# Refining a nanobody against SpoVG

The target is the bacterial septation protein SpoVG. Its site spans several strands and adjoining loops, mixing hydrophobic and aromatic side chains with charged ones.

Target sequence: MIKILKYRAVNKPPLVGFLDIEIDAWNLEIRDLSMIQMDGKRWFNLPTRPYTNENGEKKYAPIVKFTEDAVKKRFLSAVGHAFDEYCRLHQ

Starting nanobody: QVQLQESGGGLVQAGGSLRLSCAASGSSLVFWAMGWYRQAPGKQRELVAVIVQERTRYADSVKGRFTISRDNAKNTVYLQMDSLRPEDTAVYYCNAIVISKGVYDYWGQGTQVTVSS

The two are predicted to dock like this:
């Protein structure tokens, strides 16, 4: 089960805010997931850090990465459901 | 200090094309997102296209006609605008977001795009 520990709103579109989550089965906190929204469509990104690659390209890279895309999609879908429940309980 | 400067705006006939550029100067920052907004007279500013990391998104009104792209080595974002319509007439603004100790956004001063019928 995924539980929302904290939500921090940021009004800098398309960035809506950040989430800290807990994965109960692992006793694991993941902090600073980002929530993005454009045209009523919402998605989440895993936490990232800036880096510059060997070609001079400035990018953000995930700190936490799933090795299978299907697992990532299910995980981020579960984060979305947990966030909706969090909002219902906290109004 | 980060400064965003748009270029490439102008007057074009309907059905024509323009390419906007926005360069970030005075900065070694890595932008988490870059994008384009537009504001027509008497309307609210609207998000047109955005790149968040490597994922692109478009407003429904421009999908299939506009293409956003980015040169991460130059900290430059582009908007290729094809099949232009009079309703695309607006001031177009570049925007960028940095995530560091805090979340900061930066805006250009805008470039006028006018599409004549």
């Amino acid at each position: 089960m995924i539980k929302i520990l904290k939500y921090r709103a940021v009004n800098k579109p398309p960035l809506v805010g950040f989430l800290d989550i807990e994965i109960d089965a692992w006793n694991l906190e993941i902090r600073d997931l980002s929530m993005i929204q454009m045209d009523g469509k919402r998605w989440f990104n895993l936490p990232t850090r800036p880096y510059t690659n060997e070609n001079g390209e400035k990018k953000y890279a995930p700190i936490v990465k799933f090795t299978e895309d299907a697992v990532k999609k299910r995980f981020l879908s579960a984060v979305g459901h947990a966030f909706d429940e969090y909002c219902r309980l906290h109004q | 200090q980060v400064q965003l400067q748009e270029s490439g705006g102008g007057l074009v006939q309907a059905g024509g094309s323009l390419r906007l550029s926005c360069a970030a100067s005075g900065s070694s920052l890595v932008f988490w997102a870059m994008g384009w907004y537009r504001q027509a007279p008497g309307k609210q500013r609207e998000l047109v296209a955005v790149i968040v990391q490597e994922r692109t998104r478009y407003a429904d009104s421009v999908k299939g006609r506009f293409t956003i792209s980015r040169d991460n080595a130059k900290n430059t974002v582009y908007l290729q605008m094809d099949s232009l319509r009079p309703e695309d007439t607006a001031v177009y603004y570049c925007n960028a977001i940095v995530i560091s100790k805090g979340v900061y956004d930066y805006w250009g001063q805008g470039t006028q795009v006018t599409v004549s019928s």

The target's strands contribute residues such as Phe18, Ile36, Met38, Trp43 and Tyr60, and its loops supply Lys12, Pro13, Pro14 and Leu15. Numbering is sequential along each chain, not by an antibody scheme, and CDR1 to CDR3 are the nanobody's binding loops.

All structures and binding effects here are computed, not measured in a laboratory. Each step modifies the best design so far and is compared with it.

## I97L

Does moving a side-chain branch in CDR3 matter? With I97L, the nanobody is predicted to bind more tightly, and this becomes the best design so far. Both isomers rest against the target's Lys12, so the contacts leave the gain unexplained.

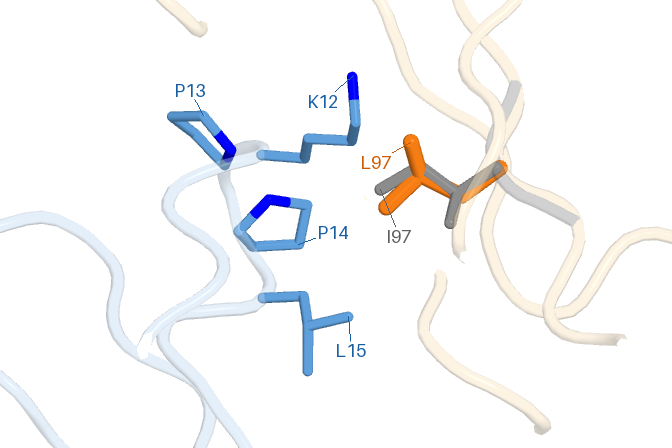
I97L beside the target's Lys12, Pro13, Pro14 and Leu15, with the old side chain gray, the new one orange and target residues blue. Dashes in these pictures mark polar contacts in a single prediction; the text counts only contacts that most of the models share.

## L29I and R57Y

What about L29I in CDR1 with R57Y in CDR2? Predicted binding is weaker, and both are dropped. Binder position 29 only grazes the target's Lys58 either way. The new tyrosine keeps arginine's contact with target Trp43 and adds Ile36, but the binder's Val52 and Arg55 lose Trp43, and Val50 loses target Met38. The ring may disturb its neighbors.

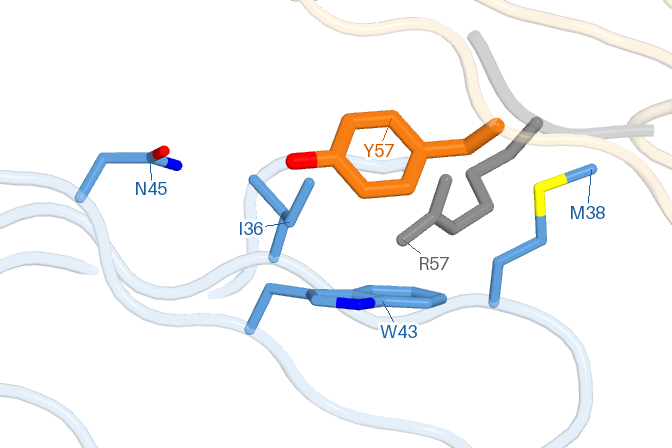
R57Y with the target's Ile36, Met38, Trp43 and Asn45.

## V98L

How does a longer side chain fare at CDR3 position 98? V98L is predicted to bind far more weakly and is discarded. Leucine presses on the target's Tyr60, which valine only brushed, but the pose shifts and binder Val30 loses target Pro50, Lys58 and Lys59. The extra bulk may push the nanobody out of place.

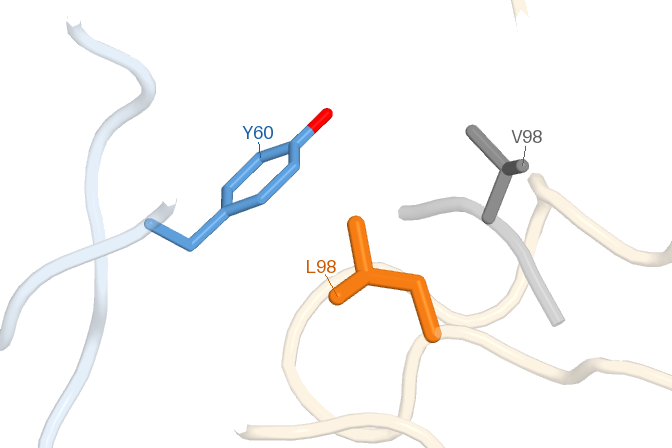
V98L beside the target's Tyr60.

## V30F and V98M

What happens with V30F in CDR1 and V98M in CDR3? Predicted binding weakens sharply, so both valines stay. Each lay near the target's Tyr60, making crowding plausible, but the variant has no reliable pose to confirm it.

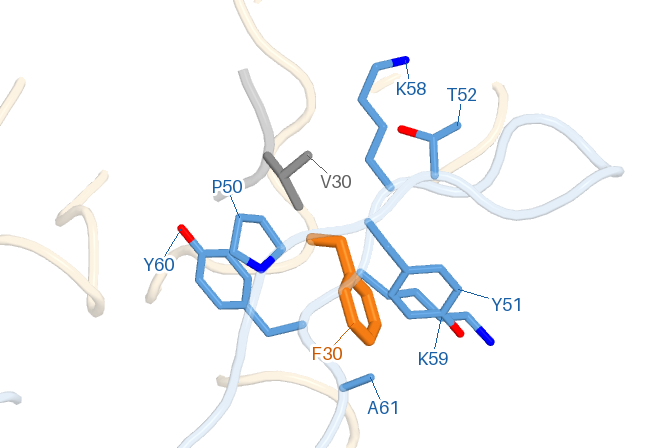
V30F laid onto the earlier design's pose, near the target's Pro50, Lys58, Lys59 and Tyr60.

## I99V

Does one carbon matter at CDR3 position 99? I99V is predicted to bind about as tightly and is not adopted. Like isoleucine, valine touches the target's Phe18 and makes a backbone hydrogen bond to its Tyr60, so the extra carbon seems dispensable.

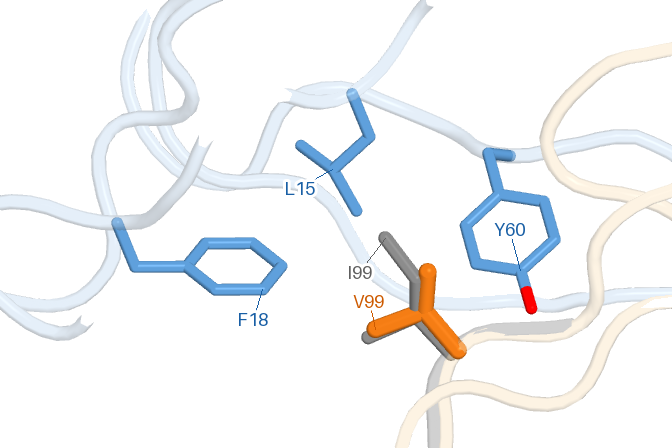
I99V with the target's Leu15, Phe18 and Tyr60.

## V50T and N95S

What do V50T in CDR2 and N95S in CDR3 do? The pair is predicted to bind more weakly and is set aside. Threonine keeps valine's contact with the target's Pro14 but loses Met38, while serine gives up asparagine's faint touch on target Pro13. A hydroxyl may suit the greasy proline and methionine poorly, though either replacement could be responsible.

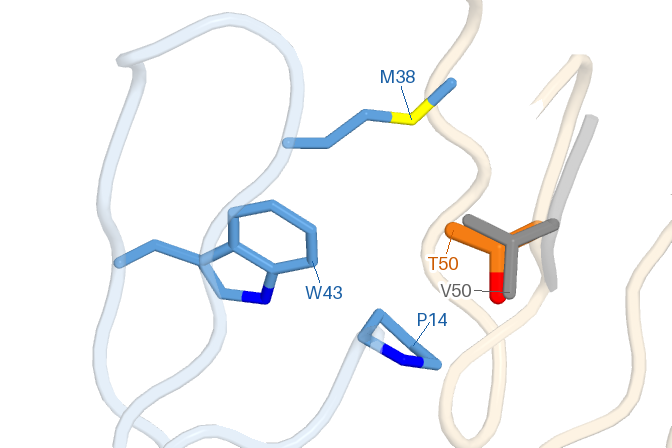
V50T with the target's Pro14, Met38 and Trp43.

## V30G and Q53T

What follows from trimming CDR1 with V30G and CDR2 with Q53T? This version is predicted to bind more tightly and becomes the best design so far. Glycine gives up valine's packing against the target's Pro50, Lys58, Lys59 and Tyr60, yet keeps the backbone hydrogen bond to Tyr60. Threonine, like glutamine, only skims target Asn45 and Tyr60. Glycine's flexibility may ease the fit, but neither replacement is tested alone.

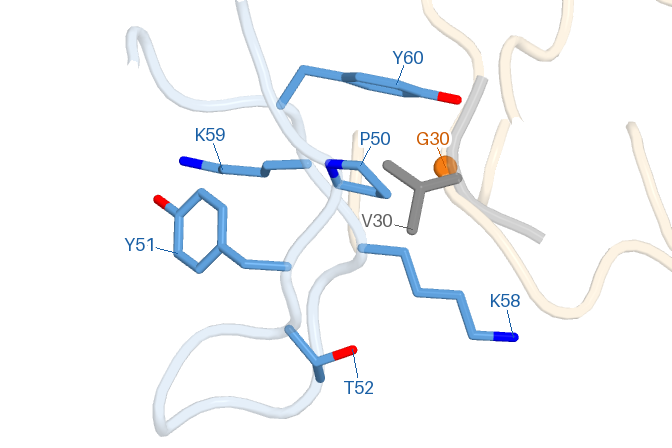
V30G near the target's Pro50, Lys58, Lys59 and Tyr60.

## G30E and F31L

How do the CDR1 neighbors G30E and F31L fare? Predicted binding is much weaker, and neither is kept. Glutamate retains the backbone bond to the target's Tyr60 and adds packing against it, Pro50 and Lys58, without forming a salt bridge. Binder position 31 stays marginal to Tyr60. Added contact need not mean a better fit.

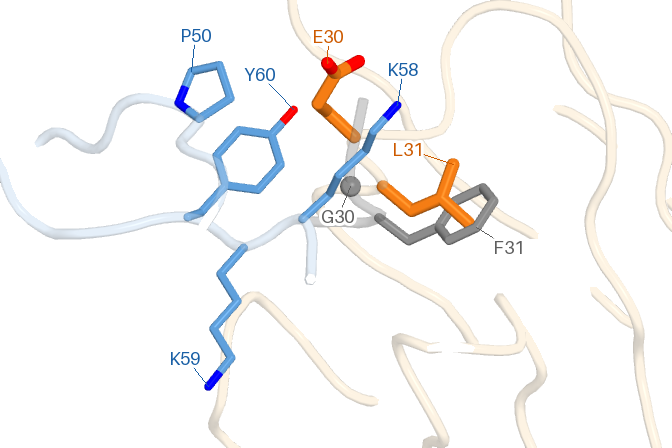
G30E and F31L with the target's Pro50, Lys58, Lys59 and Tyr60.

## W32F

What does a smaller ring do in CDR1? W32F is predicted to bind more weakly, so tryptophan stays. Its double ring spans the target's Leu15, Ser34, Ile36 and Tyr60, whereas phenylalanine reaches only Ile36 and Tyr60. Breadth appears to matter on this largely hydrophobic patch.

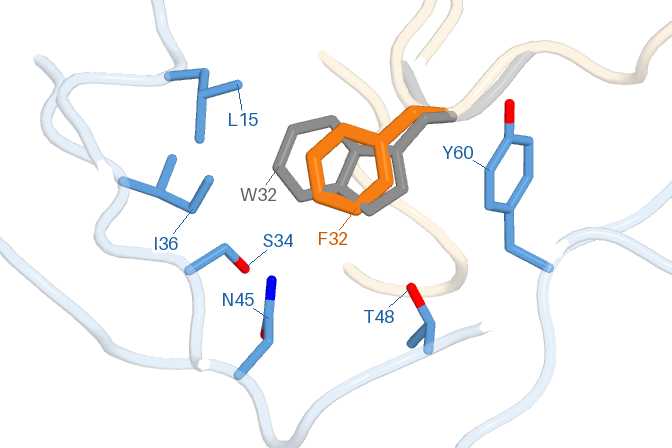
W32F with the target's Leu15, Ser34, Ile36 and Tyr60.

## S27H and V50Q

What about S27H in CDR1 with V50Q in CDR2? The variant is predicted to bind far more weakly and is abandoned. Serine made a backbone hydrogen bond to the target's Lys58, and valine lay against its Pro14. Larger polar residues may disrupt either spot, but the new pose is too uncertain to tell.

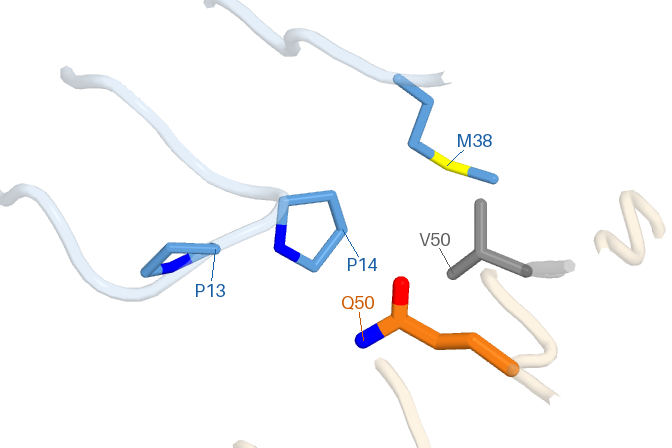
V50Q with the target's Pro13, Pro14 and Met38.

## L29F and V52T

How does L29F in CDR1 combine with V52T in CDR2? Predicted binding falls steeply, and both are rejected. Leucine rested on the target's Pro50, and valine on its Ile36 and Trp43. No dependable pose emerges, so extra bulk at the first spot and a hydroxyl among nonpolar groups at the second remain possible causes.

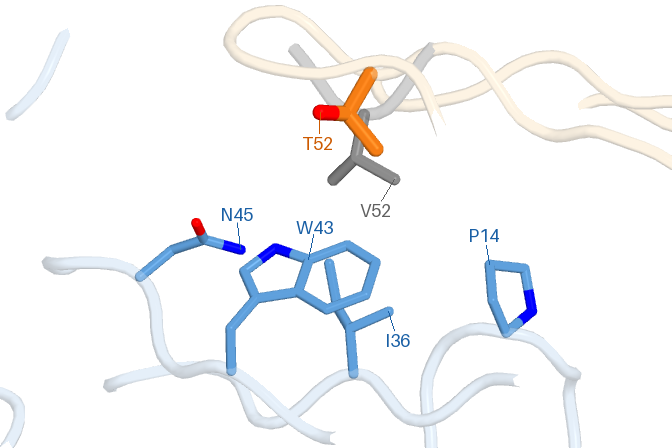
V52T with the target's Pro14, Ile36, Trp43 and Asn45.

## G30V and L97I

What if G30V and L97I restore two starting residues? The nanobody is predicted to bind much more weakly, so glycine and leucine remain. Valine regains its packing from target Pro50 to Tyr60, while either isomer at binder position 97 only brushes target Lys12 through Leu15. The contacts do not explain the loss, though it agrees with the earlier steps that introduced these residues.

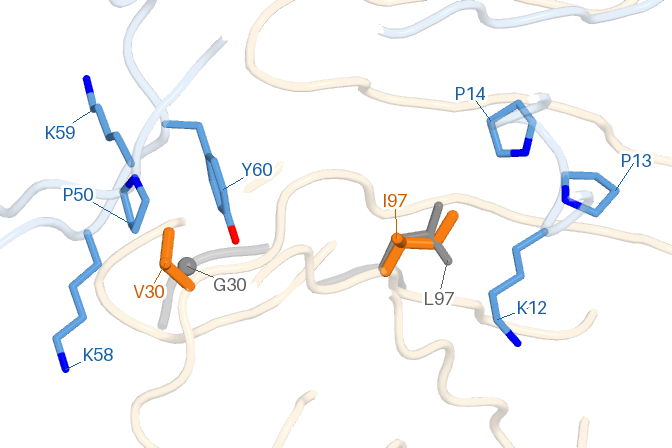
G30V and L97I with the target's Lys12, Pro13, Pro14, Pro50, Lys58 and Tyr60.

## T53L and R57L

What do two leucines bring to CDR2? With T53L and R57L, predicted binding is tighter, giving a new best design so far. Binder Leu53 settles against the target's Asn45, Thr48 and Tyr60, where threonine made little contact. Binder Leu57 keeps target Trp43 and adds Met38. Better nonpolar coverage from the pair plausibly outweighs a lost salt bridge between binder Asp60 and target Lys41.

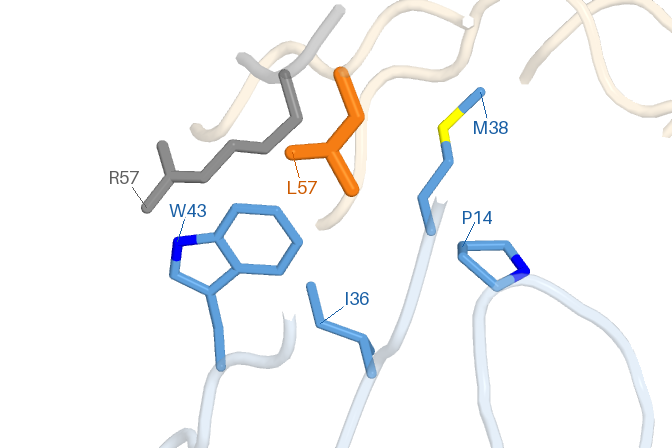
R57L with the target's Pro14, Ile36, Met38 and Trp43.

## L29E and V103W

How do L29E in CDR1 and V103W in CDR3 compare? Together they are predicted to bind far more weakly and are dropped. Glutamate still meets the target's Pro50, but puts a charge beside a nonpolar ring. Tryptophan keeps valine's contacts with target Val10, Lys12 and Phe18 but loses Leu15, perhaps being too large to nestle there.

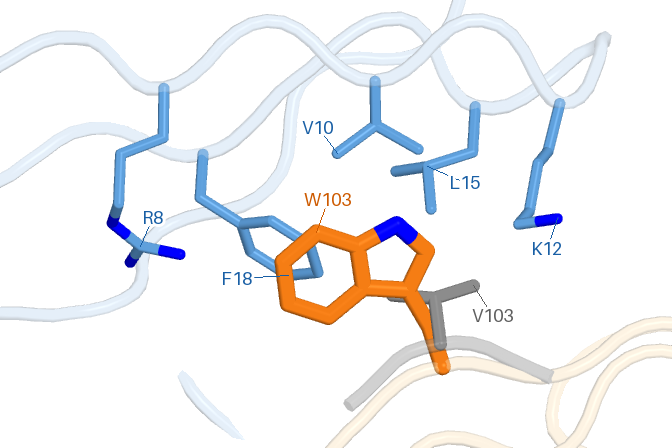
V103W with the target's Val10, Lys12, Leu15 and Phe18.

## W32L

What does an aliphatic side chain do at CDR1 position 32? W32L greatly weakens predicted binding and is not kept. Leucine holds only the target's Tyr60, losing Leu15, Ser34 and Ile36. It covers less than phenylalanine did, suggesting that hydrophobicity without reach is insufficient.

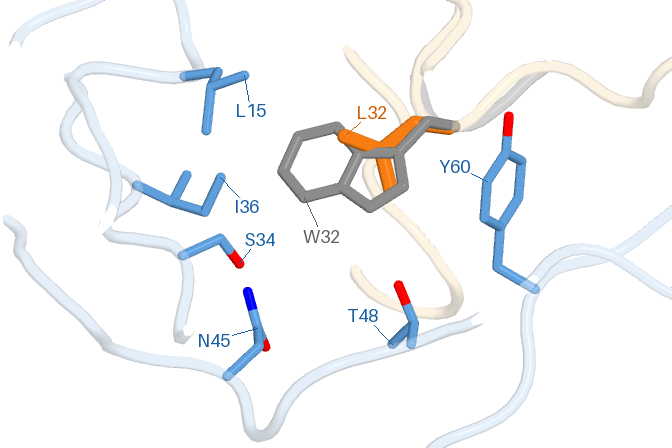
W32L with the target's Leu15, Ser34, Ile36 and Tyr60.

## Y58I and L97F

What about Y58I in CDR2 with L97F in CDR3? Predicted binding is essentially unchanged, and the best design so far stands. Binder position 58 stays peripheral to the target's Met38 and Asp39. Phenylalanine adds target Leu15 to leucine's Lys12 contact, but binder Val52 loses target Pro14, so the effects may cancel.

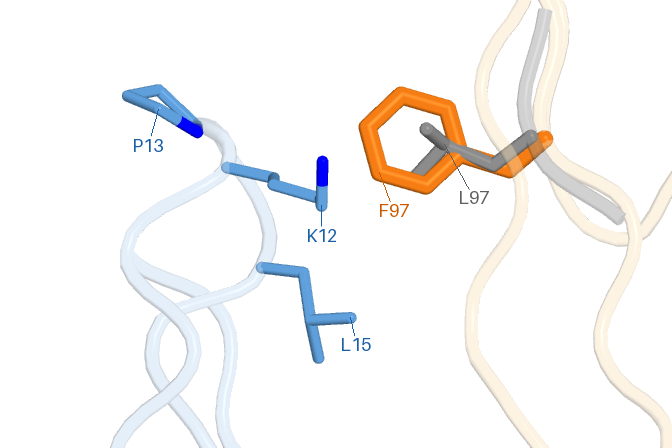
L97F with the target's Lys12, Pro13 and Leu15.

## G30E

What does G30E do by itself in CDR1? It is predicted to bind far more weakly, so glycine stays. No trustworthy pose is found, leaving the fate of the backbone bond to target Tyr60 unknown. The target's nearby Lys58 and Lys59 apparently do not make an acid welcome.

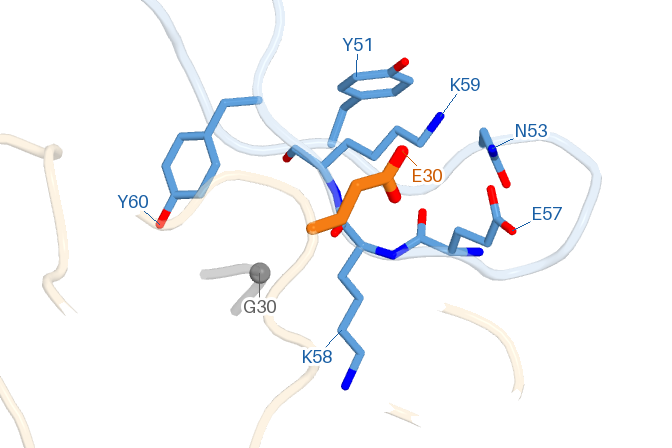
G30E laid onto the earlier design's pose, near the target's Glu57, Lys58, Lys59 and Tyr60.

## W32N and L53A

What comes of W32N in CDR1 and L53A in CDR2? Predicted binding is much weaker, and both are discarded. The pose becomes uncertain, but these small residues probably cannot cover the surface around target Tyr60 that tryptophan and leucine shared.

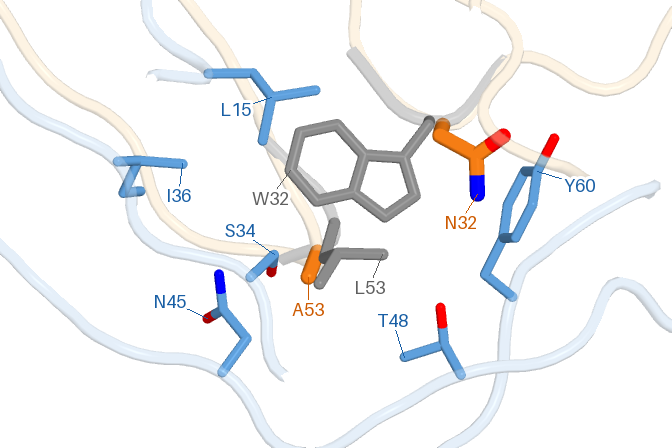
W32N and L53A laid onto the earlier design's pose, with the target's Leu15, Ile36, Asn45, Thr48 and Tyr60.

## The resulting design

The best design overall carries V30G, Q53L, R57L and I97L. It is predicted to bind far more tightly than the start, with a confidently modelled interface.

Final sequence: QVQLQESGGGLVQAGGSLRLSCAASGSSLGFWAMGWYRQAPGKQRELVAVIVLERTLYADSVKGRFTISRDNAKNTVYLQMDSLRPEDTAVYYCNALVISKGVYDYWGQGTQVTVSS

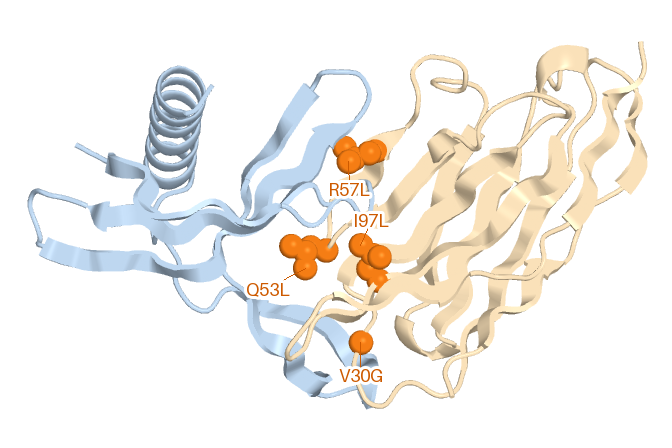
The whole final complex, with the target pale blue, the binder pale orange and side chains that differ from the start as orange spheres.

## What SpoVG wants from a binder

Around the target's Tyr60, the predictions favor a broad tryptophan at binder position 32, leucine at 53, and backbone hydrogen bonds from 30 and 99. Glycine is preferred at 30, while isoleucine or valine serves at 99.

Across the target's Pro14, Ile36, Met38 and Trp43, they favor modest nonpolar side chains: the binder's Val50, Val52 and Leu57. Near target Lys12, binder Leu97 is preferred to isoleucine, alongside a compact Val103 and a salt bridge from Asp105, which is never varied.

The predictions argue against shrinking binder Trp32, enlarging Val98 or placing glutamate at 30. Polar residues at binder positions 29, 50 and 52 also look unfavorable, though that evidence comes only from paired replacements. Throughout, an added contact deserves to be weighed against what it displaces.